User: An arginine with a second one beside it on a helix marks this site on Cmr5, a CRISPR type III-B protein from Thermococcaceae. The binder is an antibody Fv.

Target: MGLRSLEQERAKFAYDCVSEVRRSGEETQKRYVSYVKSAPALILTNGLGQALAFYLSKMGNGGELEHSAINPEVFEEGEKRAYAFLYSHITGWLAEKMTGGKDPLKVYMEGDSMTAIAITEEALALLNWLKRFGDAMLKKDKNGEG

Starting Fv: VH: EVQLEQSGAELMKPGASVKISCKATGYTFSKDIIEWIKQRPGHSLEWIGEIIGDPEFTYYNEKVKGKVTFTADASSNTAYMQLSSLTSEDSAVYYCARNYSSFSYWGQGTTLTVSS VL: DIELTQSPATLSVTPGDSVSLSCRASQSVTYRLHWYQQKSHESPRLLIKYAVVRASGIPSRFSGSGSGTDFTLSINSVETEDFGVYFCQQLYSKPHTFGGGTKLDIK

Computed backbone of the complex, before any changes:
Amino acid sequence: MGLRSLEQERAKFAYDCVSEVRRSGEETQKRYVSYVKSAPALILTNGLGQALAFYLSKMGNGGELEHSAINPEVFEEGEKRAYAFLYSHITGWLAEKMTGGKDPLKVYMEGDSMTAIAITEEALALLNWLKRFGDAMLKKDKNGEG
Amino acid sequence: EVQLEQSGAELMKPGASVKISCKATGYTFSKDIIEWIKQRPGHSLEWIGEIIGDPEFTYYNEKVKGKVTFTADASSNTAYMQLSSLTSEDSAVYYCARNYSSFSYWGQGTTLTVSS
Amino acid sequence: DIELTQSPATLSVTPGDSVSLSCRASQSVTYRLHWYQQKSHESPRLLIKYAVVRASGIPSRFSGSGSGTDFTLSINSVETEDFGVYFCQQLYSKPHTFGGGTKLDIK
């Protein structure tokens, strides 16, 4: 009984991520919930790489390409911090589970299509848990809009 | 402004139970995370766990499972920590804390002394 | 549990000196590291959140740096009000453990 399933580990990681966002202001929480809810569609339409690059662009001058350098707290409360959290949560999980600590965006861009598909599927699986915990634990806009 | 006000010092006998309160003022306590921290004389700080007030979620340090119970009362803006089956190892100052990115507040501490 | 090792245990300085306090984690905690100051008979006070961000109301002589496993709290030109014990805390995984502390004493 000592080992957790990947699904259990994913859920625990997501819970910790959302708990972290909960410590931020109301605007950051509302934005994060919205962005988590819209992320699957963005990923499925444009691909994970373009979705991650989009989040980096929304952070502005405070954003960096290396996932280990993204600290959401250095970004302005609200939209920028929420994008920074989402980026940091997705890439942190992927670095831990899929890319051996390497920058997941770089691995996605440089890898073959099977690597890109595997990373994308894992990101989507995490996002499902982030959505569920976000809905349960975070402040949101009226009617829970994503 | 925001304050966390804890209940007063407690002198208890081994085997008893005690409930320490942490009342938030200056804002509506509902979806905040309140952490509880223990500090024994001559020791560092020990994270006991946390509670989210509404909906209520709790997380306990494994070391204190069965010893500690967190509750919250949204209507009175108060979080509670109950310690049961007290021993001398429970003698410490206990803090509640609220750590938000904008502000961090700690209660003044509640000294618990467990003595025969 | 993630262990945080603070060094030195005690640091004696004269007001006006600049100092650096170390916190080393047993595994990476990314940026998820807080620094606190605790004066005698007081509750801890948050100084630096998330490795590098000064908490509200904290003087600019305090700064934090580092990520991963190695973190530093720097105090530029120590003032008499700065003496006390400094703790680091990681928030990467629960339990959110603390270091053993560094006591900053007047020389």

Advisor: Those are Arg22 and Arg23. Target residues go unprefixed, while H: and L: mark the binder's heavy and light chains, each numbered sequentially. All structures and effects here come from computation, not experiment. Each variant is compared with the parent sequence, the best so far.

User: H:Tyr100 rests on Arg23, L:Tyr31 and L:Arg32 bond with Glu20, and L:Tyr50 meets Asn71 and Glu73. Would H:p.Tyr100Val, L:p.Tyr31Phe, L:p.Arg32His and L:p.Tyr50Pro hurt binding?

Advisor: Yes, they're predicted to hurt badly. No reliable pose emerges, perhaps because so many polar contacts are disturbed together.

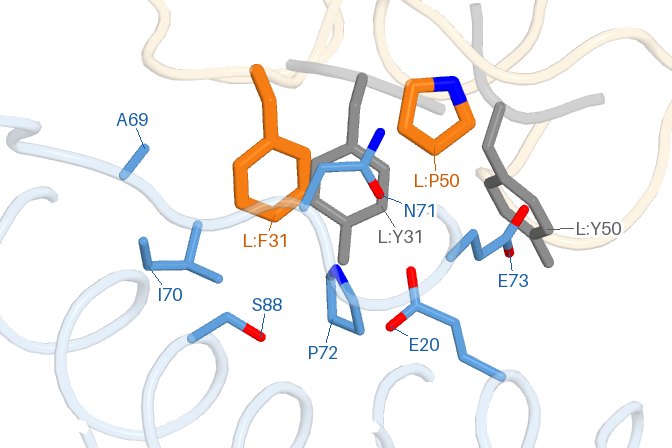
L:p.Tyr31Phe and L:p.Tyr50Pro near Glu20, Asn71 and Glu73, with old side chains gray, new ones orange and target residues blue. These views use one predicted model apiece and draw its polar contacts as dashes; the description keeps to bonds found in a majority of the models.

User: H:Lys31 touches Arg22 and Lys139, and H:Asp32 grazes Arg22. Do H:p.Lys31Gln and H:p.Asp32Ala, with L:p.Tyr50Asp beside Glu73, undermine the parent sequence?

Advisor: Yes, severely in the prediction, leaving the placement uncertain. Aspartate may be repelled by Glu73.

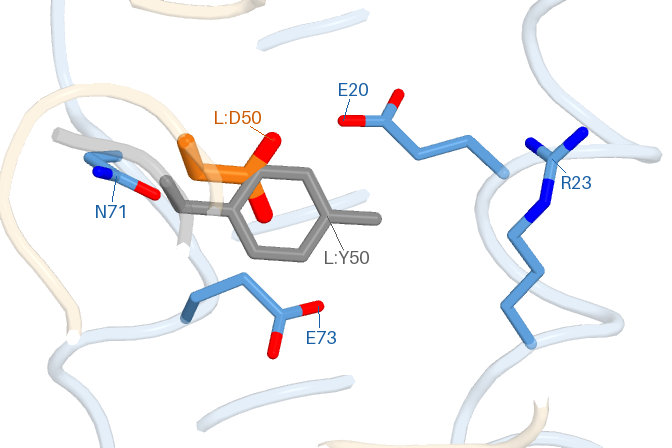
L:p.Tyr50Asp near Asn71 and Glu73.

User: H:Ile33 lies against both arginines and H:Glu35 pairs with Arg23. L:Val52 brushes Asn71, and L:Leu91 brushes Arg23. Up, down or flat after H:p.Ile33Thr, H:p.Glu35Pro, L:p.Val52Arg and L:p.Leu91Trp?

Advisor: Predicted far down, with no trustworthy pose. Proline removes a charge and may distort its strand.

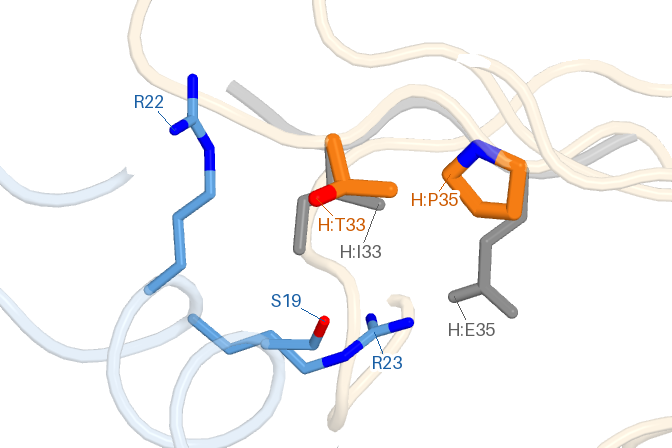
H:p.Ile33Thr and H:p.Glu35Pro near Arg22 and Arg23, overlaid on the earlier pose.

User: H:Tyr59 just reaches Lys12. Will H:p.Tyr59Asn engage the target more strongly?

Advisor: No, about as strongly, by prediction. Asparagine hydrogen-bonds to Tyr15, apparently an even trade, so the parent sequence stays.

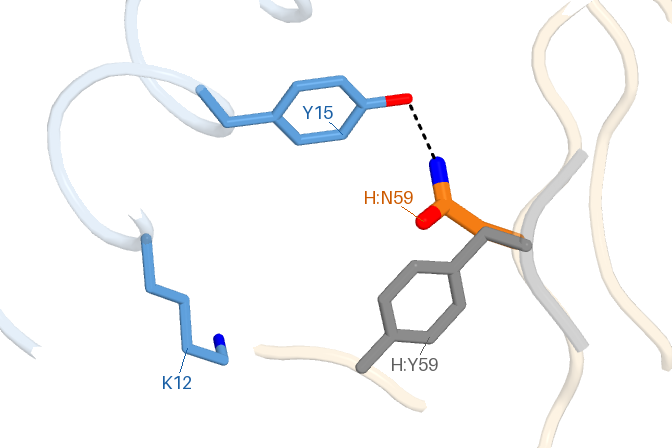
H:p.Tyr59Asn near Lys12 and Tyr15.

User: L:Tyr31 bonds with Glu20 and Ser88 and covers Ile70 through Pro72. L:Leu91 and L:His96 skim Arg23. Would L:p.Tyr31His, L:p.Leu91Tyr and L:p.His96Glu hurt?

Advisor: Yes, a large loss is expected. Without a dependable pose, the cause is unclear.

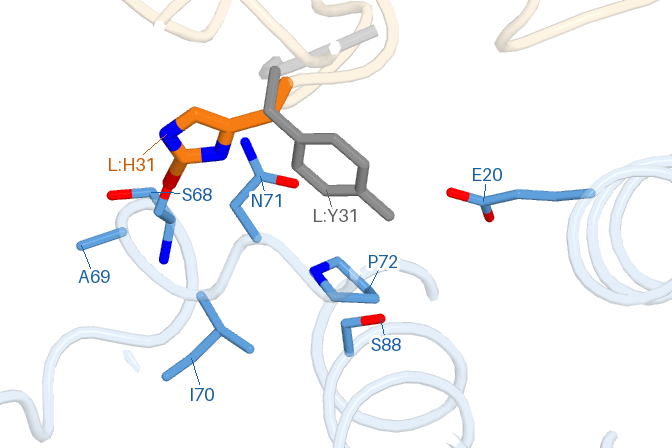
L:p.Tyr31His near Glu20, Ile70, Asn71 and Pro72.

User: H:Lys31 lies against Lys139, H:Glu56 has no lasting contact, and H:Asn99 hydrogen-bonds to Arg23. Do H:p.Lys31Asp, H:p.Glu56Leu and H:p.Asn99Tyr undermine the interface?

Advisor: No, they're predicted to build on it, and this becomes the parent sequence. H:Asp31 forms a salt bridge with Lys139, H:Tyr99 takes over from H:Tyr100 against Arg23, and L:Lys49 pairs with Glu73. H:Leu56 stays clear. Opposite charges and a ring against arginine plausibly help, though neither is isolated.

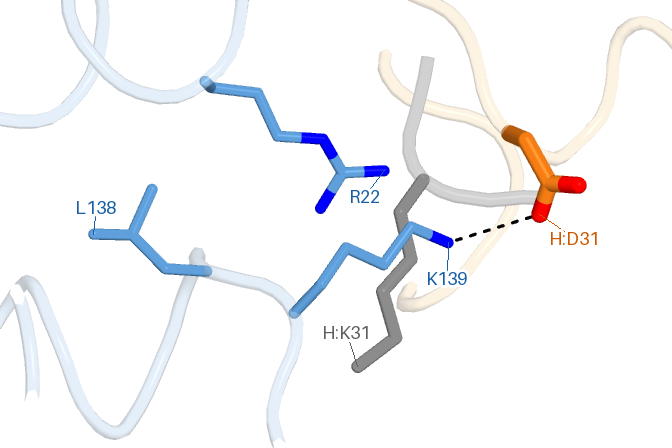
H:p.Lys31Asp near Arg22 and Lys139.

User: H:Asp54 hydrogen-bonds to Arg22, while L:Lys49 and L:Tyr50 meet Glu73. Up, down or flat after H:p.Asp54Arg, L:p.Lys49Gln and L:p.Tyr50Arg?

Advisor: Sharply down in the prediction, with no settled pose. Placing arginine near Arg22 and removing the lysine's salt bridge could both cost.

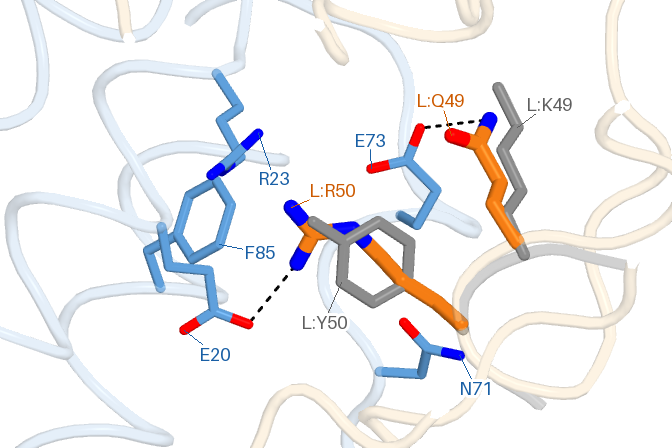
L:p.Tyr50Arg and L:p.Lys49Gln near Glu20, Asn71 and Glu73.

User: H:Ile52 grazes Arg22 and Met137, H:Asp54 bonds with Arg22, H:Phe57 lies on Tyr15 and Met137, and L:Arg32 pairs with Glu20. Will H:p.Ile52Val, H:p.Asp54Leu, H:p.Phe57Trp and L:p.Arg32Asp strengthen engagement?

Advisor: No, it's predicted to be much weaker, and the pose is unresolved. Aspartate facing Glu20 likely turns attraction into repulsion.

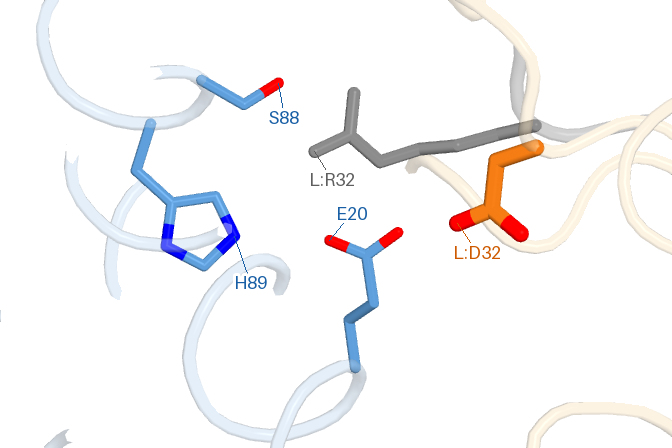
L:p.Arg32Asp near Glu20, overlaid on the earlier pose.

User: Would H:p.Ile52Phe alone, at that light contact with Arg22 and Met137, hurt?

Advisor: No, it should help, actually, and it joins the parent sequence. The ring settles against Met137, probably covering nonpolar surface that isoleucine scarcely reaches. H:Tyr100 now lies on Arg22, and H:Asp31 swaps its Lys139 salt bridge for a backbone hydrogen bond with Arg22.

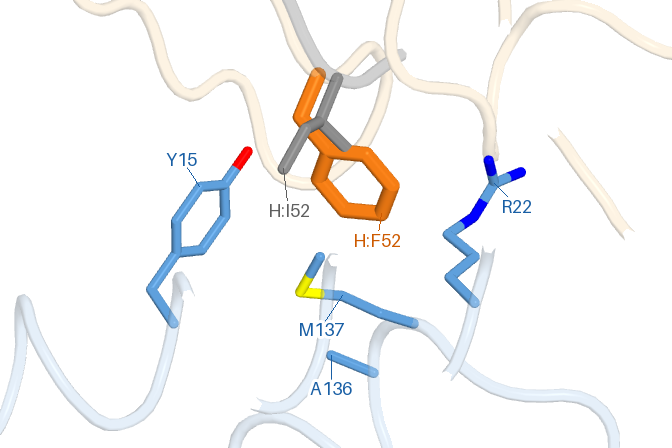
H:p.Ile52Phe near Arg22 and Met137, with the old binder overlaid on the new pose.

User: H:Ser101 bonds backbone to backbone with Arg22. Does H:p.Ser101Gly undermine that design?

Advisor: No, it's predicted to keep pace, and isn't kept. Glycine bonds to Arg23's backbone instead, suggesting the main chain does the work here.

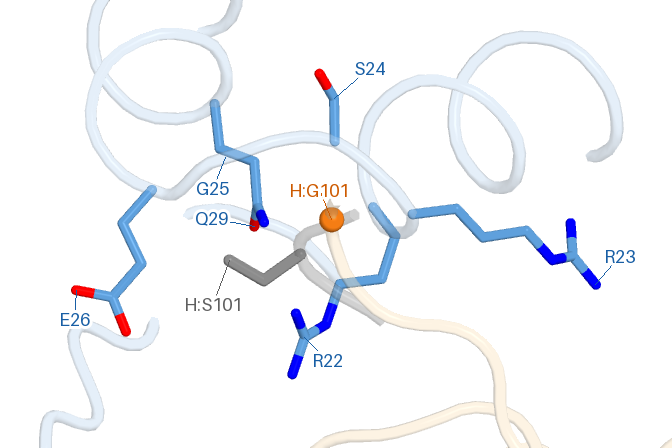
H:p.Ser101Gly near Arg22 and Arg23.

User: H:Ile33 now nestles against Ser19 and Arg22. Up, down or flat after H:p.Ile33Val?

Advisor: Down, in the prediction. Valine only skims Arg23, H:Tyr100 leaves Arg22, and L:Lys94 loses its salt bridge with Asp16. That wider rearrangement may explain the drop.

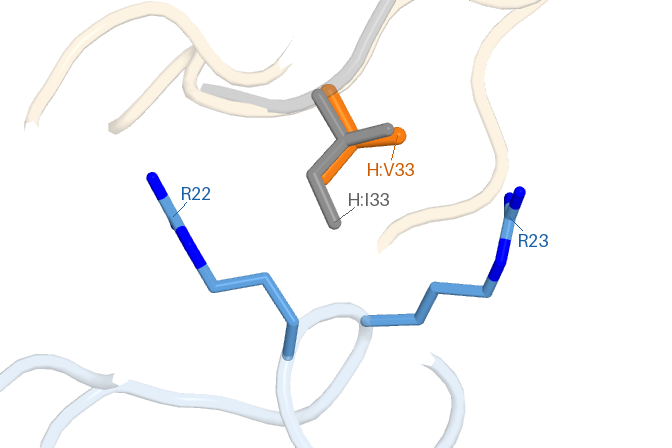
H:p.Ile33Val near Arg22 and Arg23, with the old binder overlaid on the new pose.

User: H:Phe57 rests on Tyr15, H:Tyr99 on Arg23, and H:Ser101 bonds with Arg22. Will H:p.Phe57Tyr, H:p.Tyr99Arg and H:p.Ser101Thr give stronger engagement?

Advisor: No, far weaker engagement is expected. H:Tyr57 keeps Tyr15, but H:Arg99 and H:Thr101 hardly reach Arg23. Losing the ring contact and the backbone bond probably matters, as may like charges.

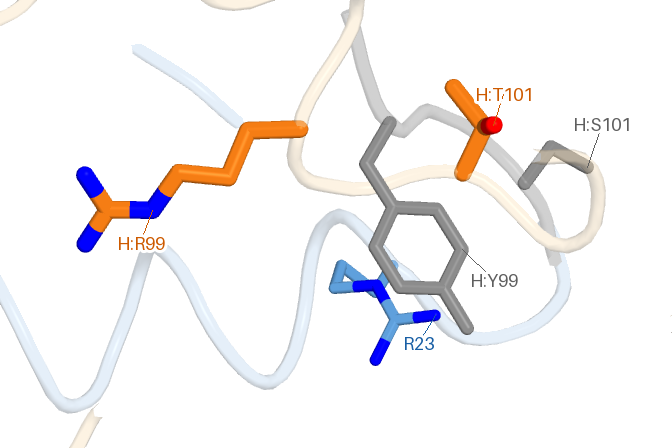
H:p.Ser101Thr and H:p.Tyr99Arg near Arg23, with the old binder overlaid on the new pose.

User: H:Asp31 and H:Ile33 both meet Arg22, and L:His96 brushes Arg23. Would H:p.Asp31Glu, H:p.Ile33His and L:p.His96Trp hurt?

Advisor: Yes, heavily, by prediction. No credible pose remains, possibly because the new rings crowd the arginines.

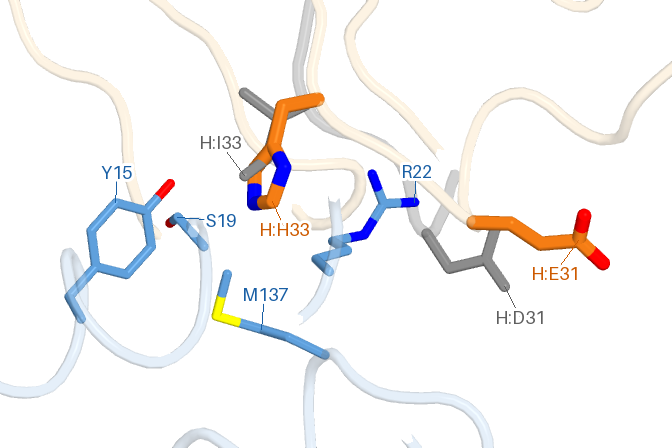
H:p.Ile33His and H:p.Asp31Glu near Ser19 and Arg22, overlaid on the earlier pose.

User: Does H:p.Ile33Thr by itself, against Ser19 and Arg22, undermine the parent sequence?

Advisor: No, it's expected to hold level, and the parent sequence stays. Threonine only grazes Arg22, H:Tyr100 gains Glu26, and H:Glu35 loses Arg23. Threonine is about valine's size, so shortening alone doesn't explain valine's result.

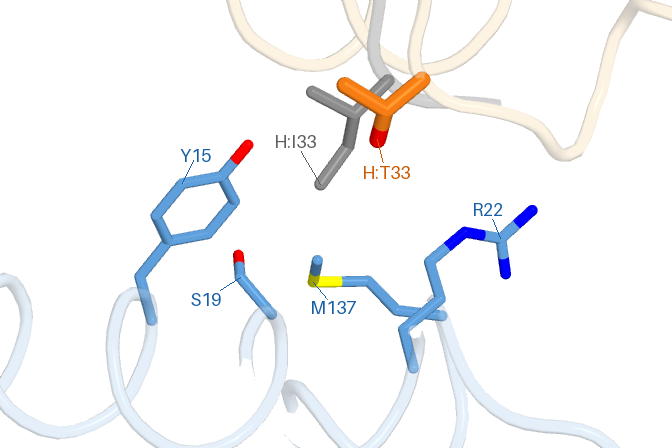
H:p.Ile33Thr near Ser19 and Arg22.

User: H:Asp31 bonds with Arg22, H:Leu56 and L:Thr30 lack stable contacts, and L:Tyr31 spans Glu20 and Ile70 through Pro72. Up, down or flat after H:p.Asp31Glu, H:p.Leu56Lys, L:p.Thr30Leu and L:p.Tyr31His?

Advisor: Predicted up, making this the parent sequence. H:Glu31 keeps the Arg22 bond, H:Lys56 stays clear, and L:Leu30 brushes Ser68. L:His31 hydrogen-bonds to Ile70's backbone while resting on Asn71 and Pro72, so it may suit that loop. H:Tyr100 gains Glu26 as H:Glu35 loses Arg23. No single mutation can take the credit, but H:Glu31 and L:His31, each seen in a much poorer variant, are evidently tolerated here.

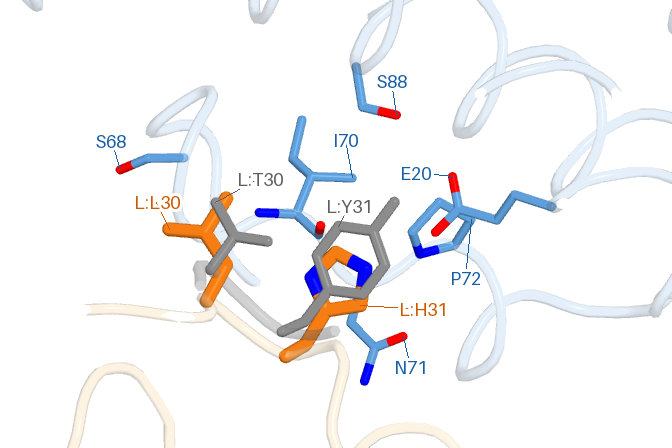
L:p.Tyr31His and L:p.Thr30Leu near Ser68, Ile70, Asn71 and Pro72.

User: With H:Tyr99 on Arg23, H:Ser101 bonded to Arg22 and L:Leu30 near Ser68, will H:p.Tyr99Leu, H:p.Ser101Gly and L:p.Leu30Tyr engage more strongly?

Advisor: No, much less strongly, in the prediction. L:Tyr30 lies on Ser68 and H:Gly101 bonds with Arg23, but H:Leu99 loses contact, H:Tyr100 leaves Glu26 and Gln29, and H:Ser102 loses its backbone bond. Glycine alone was neutral earlier, so losing H:Tyr99 is the likelier cause.

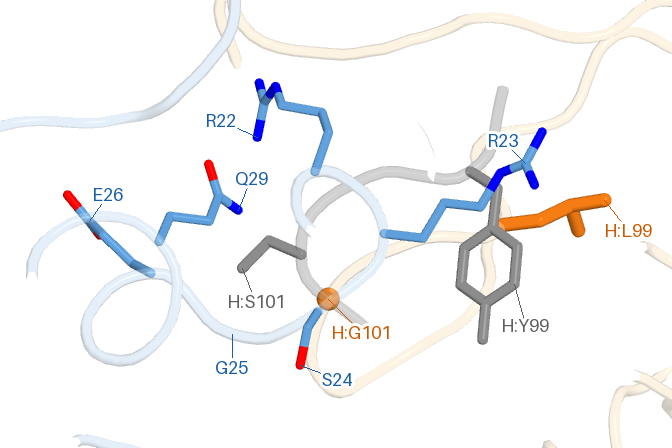
H:p.Ser101Gly and H:p.Tyr99Leu near Arg22, Arg23, Glu26 and Gln29.

User: H:Glu50 hydrogen-bonds to Tyr15, H:Ser102 to Arg23's backbone and L:Tyr50 to Asn71, while L:Lys49 pairs with Glu73. Would H:p.Glu50Val, H:p.Ser102Ala, L:p.Lys49Ile and L:p.Tyr50Phe hurt?

Advisor: Yes, they're predicted to hurt greatly, leaving no convincing pose. Each removes a polar group, which probably suits this charged surface poorly.

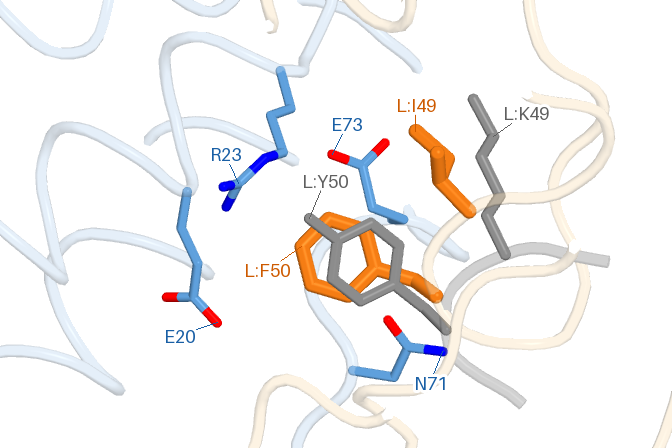
L:p.Tyr50Phe and L:p.Lys49Ile near Glu20, Asn71 and Glu73.

User: Which design comes out best?

Advisor: The one carrying H:p.Lys31Glu, H:p.Ile52Phe, H:p.Glu56Lys, H:p.Asn99Tyr, L:p.Thr30Leu and L:p.Tyr31His relative to the start. It is predicted to bind far better, with a confidently modelled interface.

Final Fv: VH: EVQLEQSGAELMKPGASVKISCKATGYTFSEDIIEWIKQRPGHSLEWIGEIFGDPKFTYYNEKVKGKVTFTADASSNTAYMQLSSLTSEDSAVYYCARYYSSFSYWGQGTTLTVSS VL: DIELTQSPATLSVTPGDSVSLSCRASQSVLHRLHWYQQKSHESPRLLIKYAVVRASGIPSRFSGSGSGTDFTLSINSVETEDFGVYFCQQLYSKPHTFGGGTKLDIK

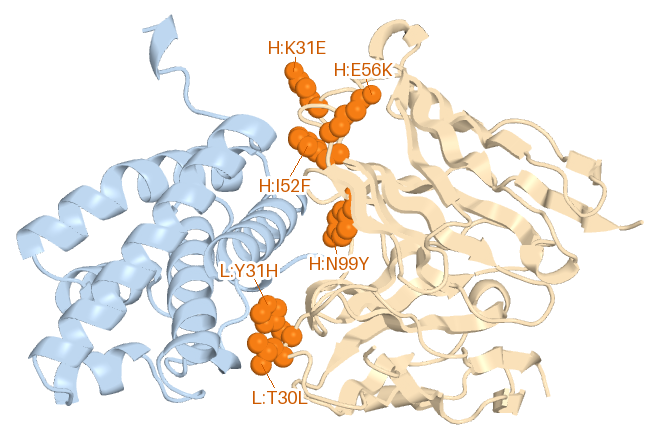
The final complex, with the target pale blue, the binder pale orange and side chains that differ from the start as orange spheres.

User: What does this target want from a binder?

Advisor: The predictions favor surrounding Arg22 and Arg23 with tyrosines at H:99 and H:100, backbone bonds from H:101 and H:102, acidic residues at H:31 and H:32, and isoleucine or threonine at H:33. Phenylalanine at H:52 against Met137 is the only gain traced to one mutation. Beside it, H:Phe57 covers Tyr15 and Phe133.

On the light chain, they favor positive charges facing the target's acids: L:Arg32 for Glu20, L:Lys49 for Glu73 and L:Lys94 for Asp16. Polar rings, L:His31 and L:Tyr50, suit the surface around Asn71.

They disfavor valine at H:33. Less certainly, since these changes come in groups, they argue against replacing H:Tyr99 or L:Tyr50, removing the positive charge at L:32 or L:49, and adding positive charge beside the two arginines.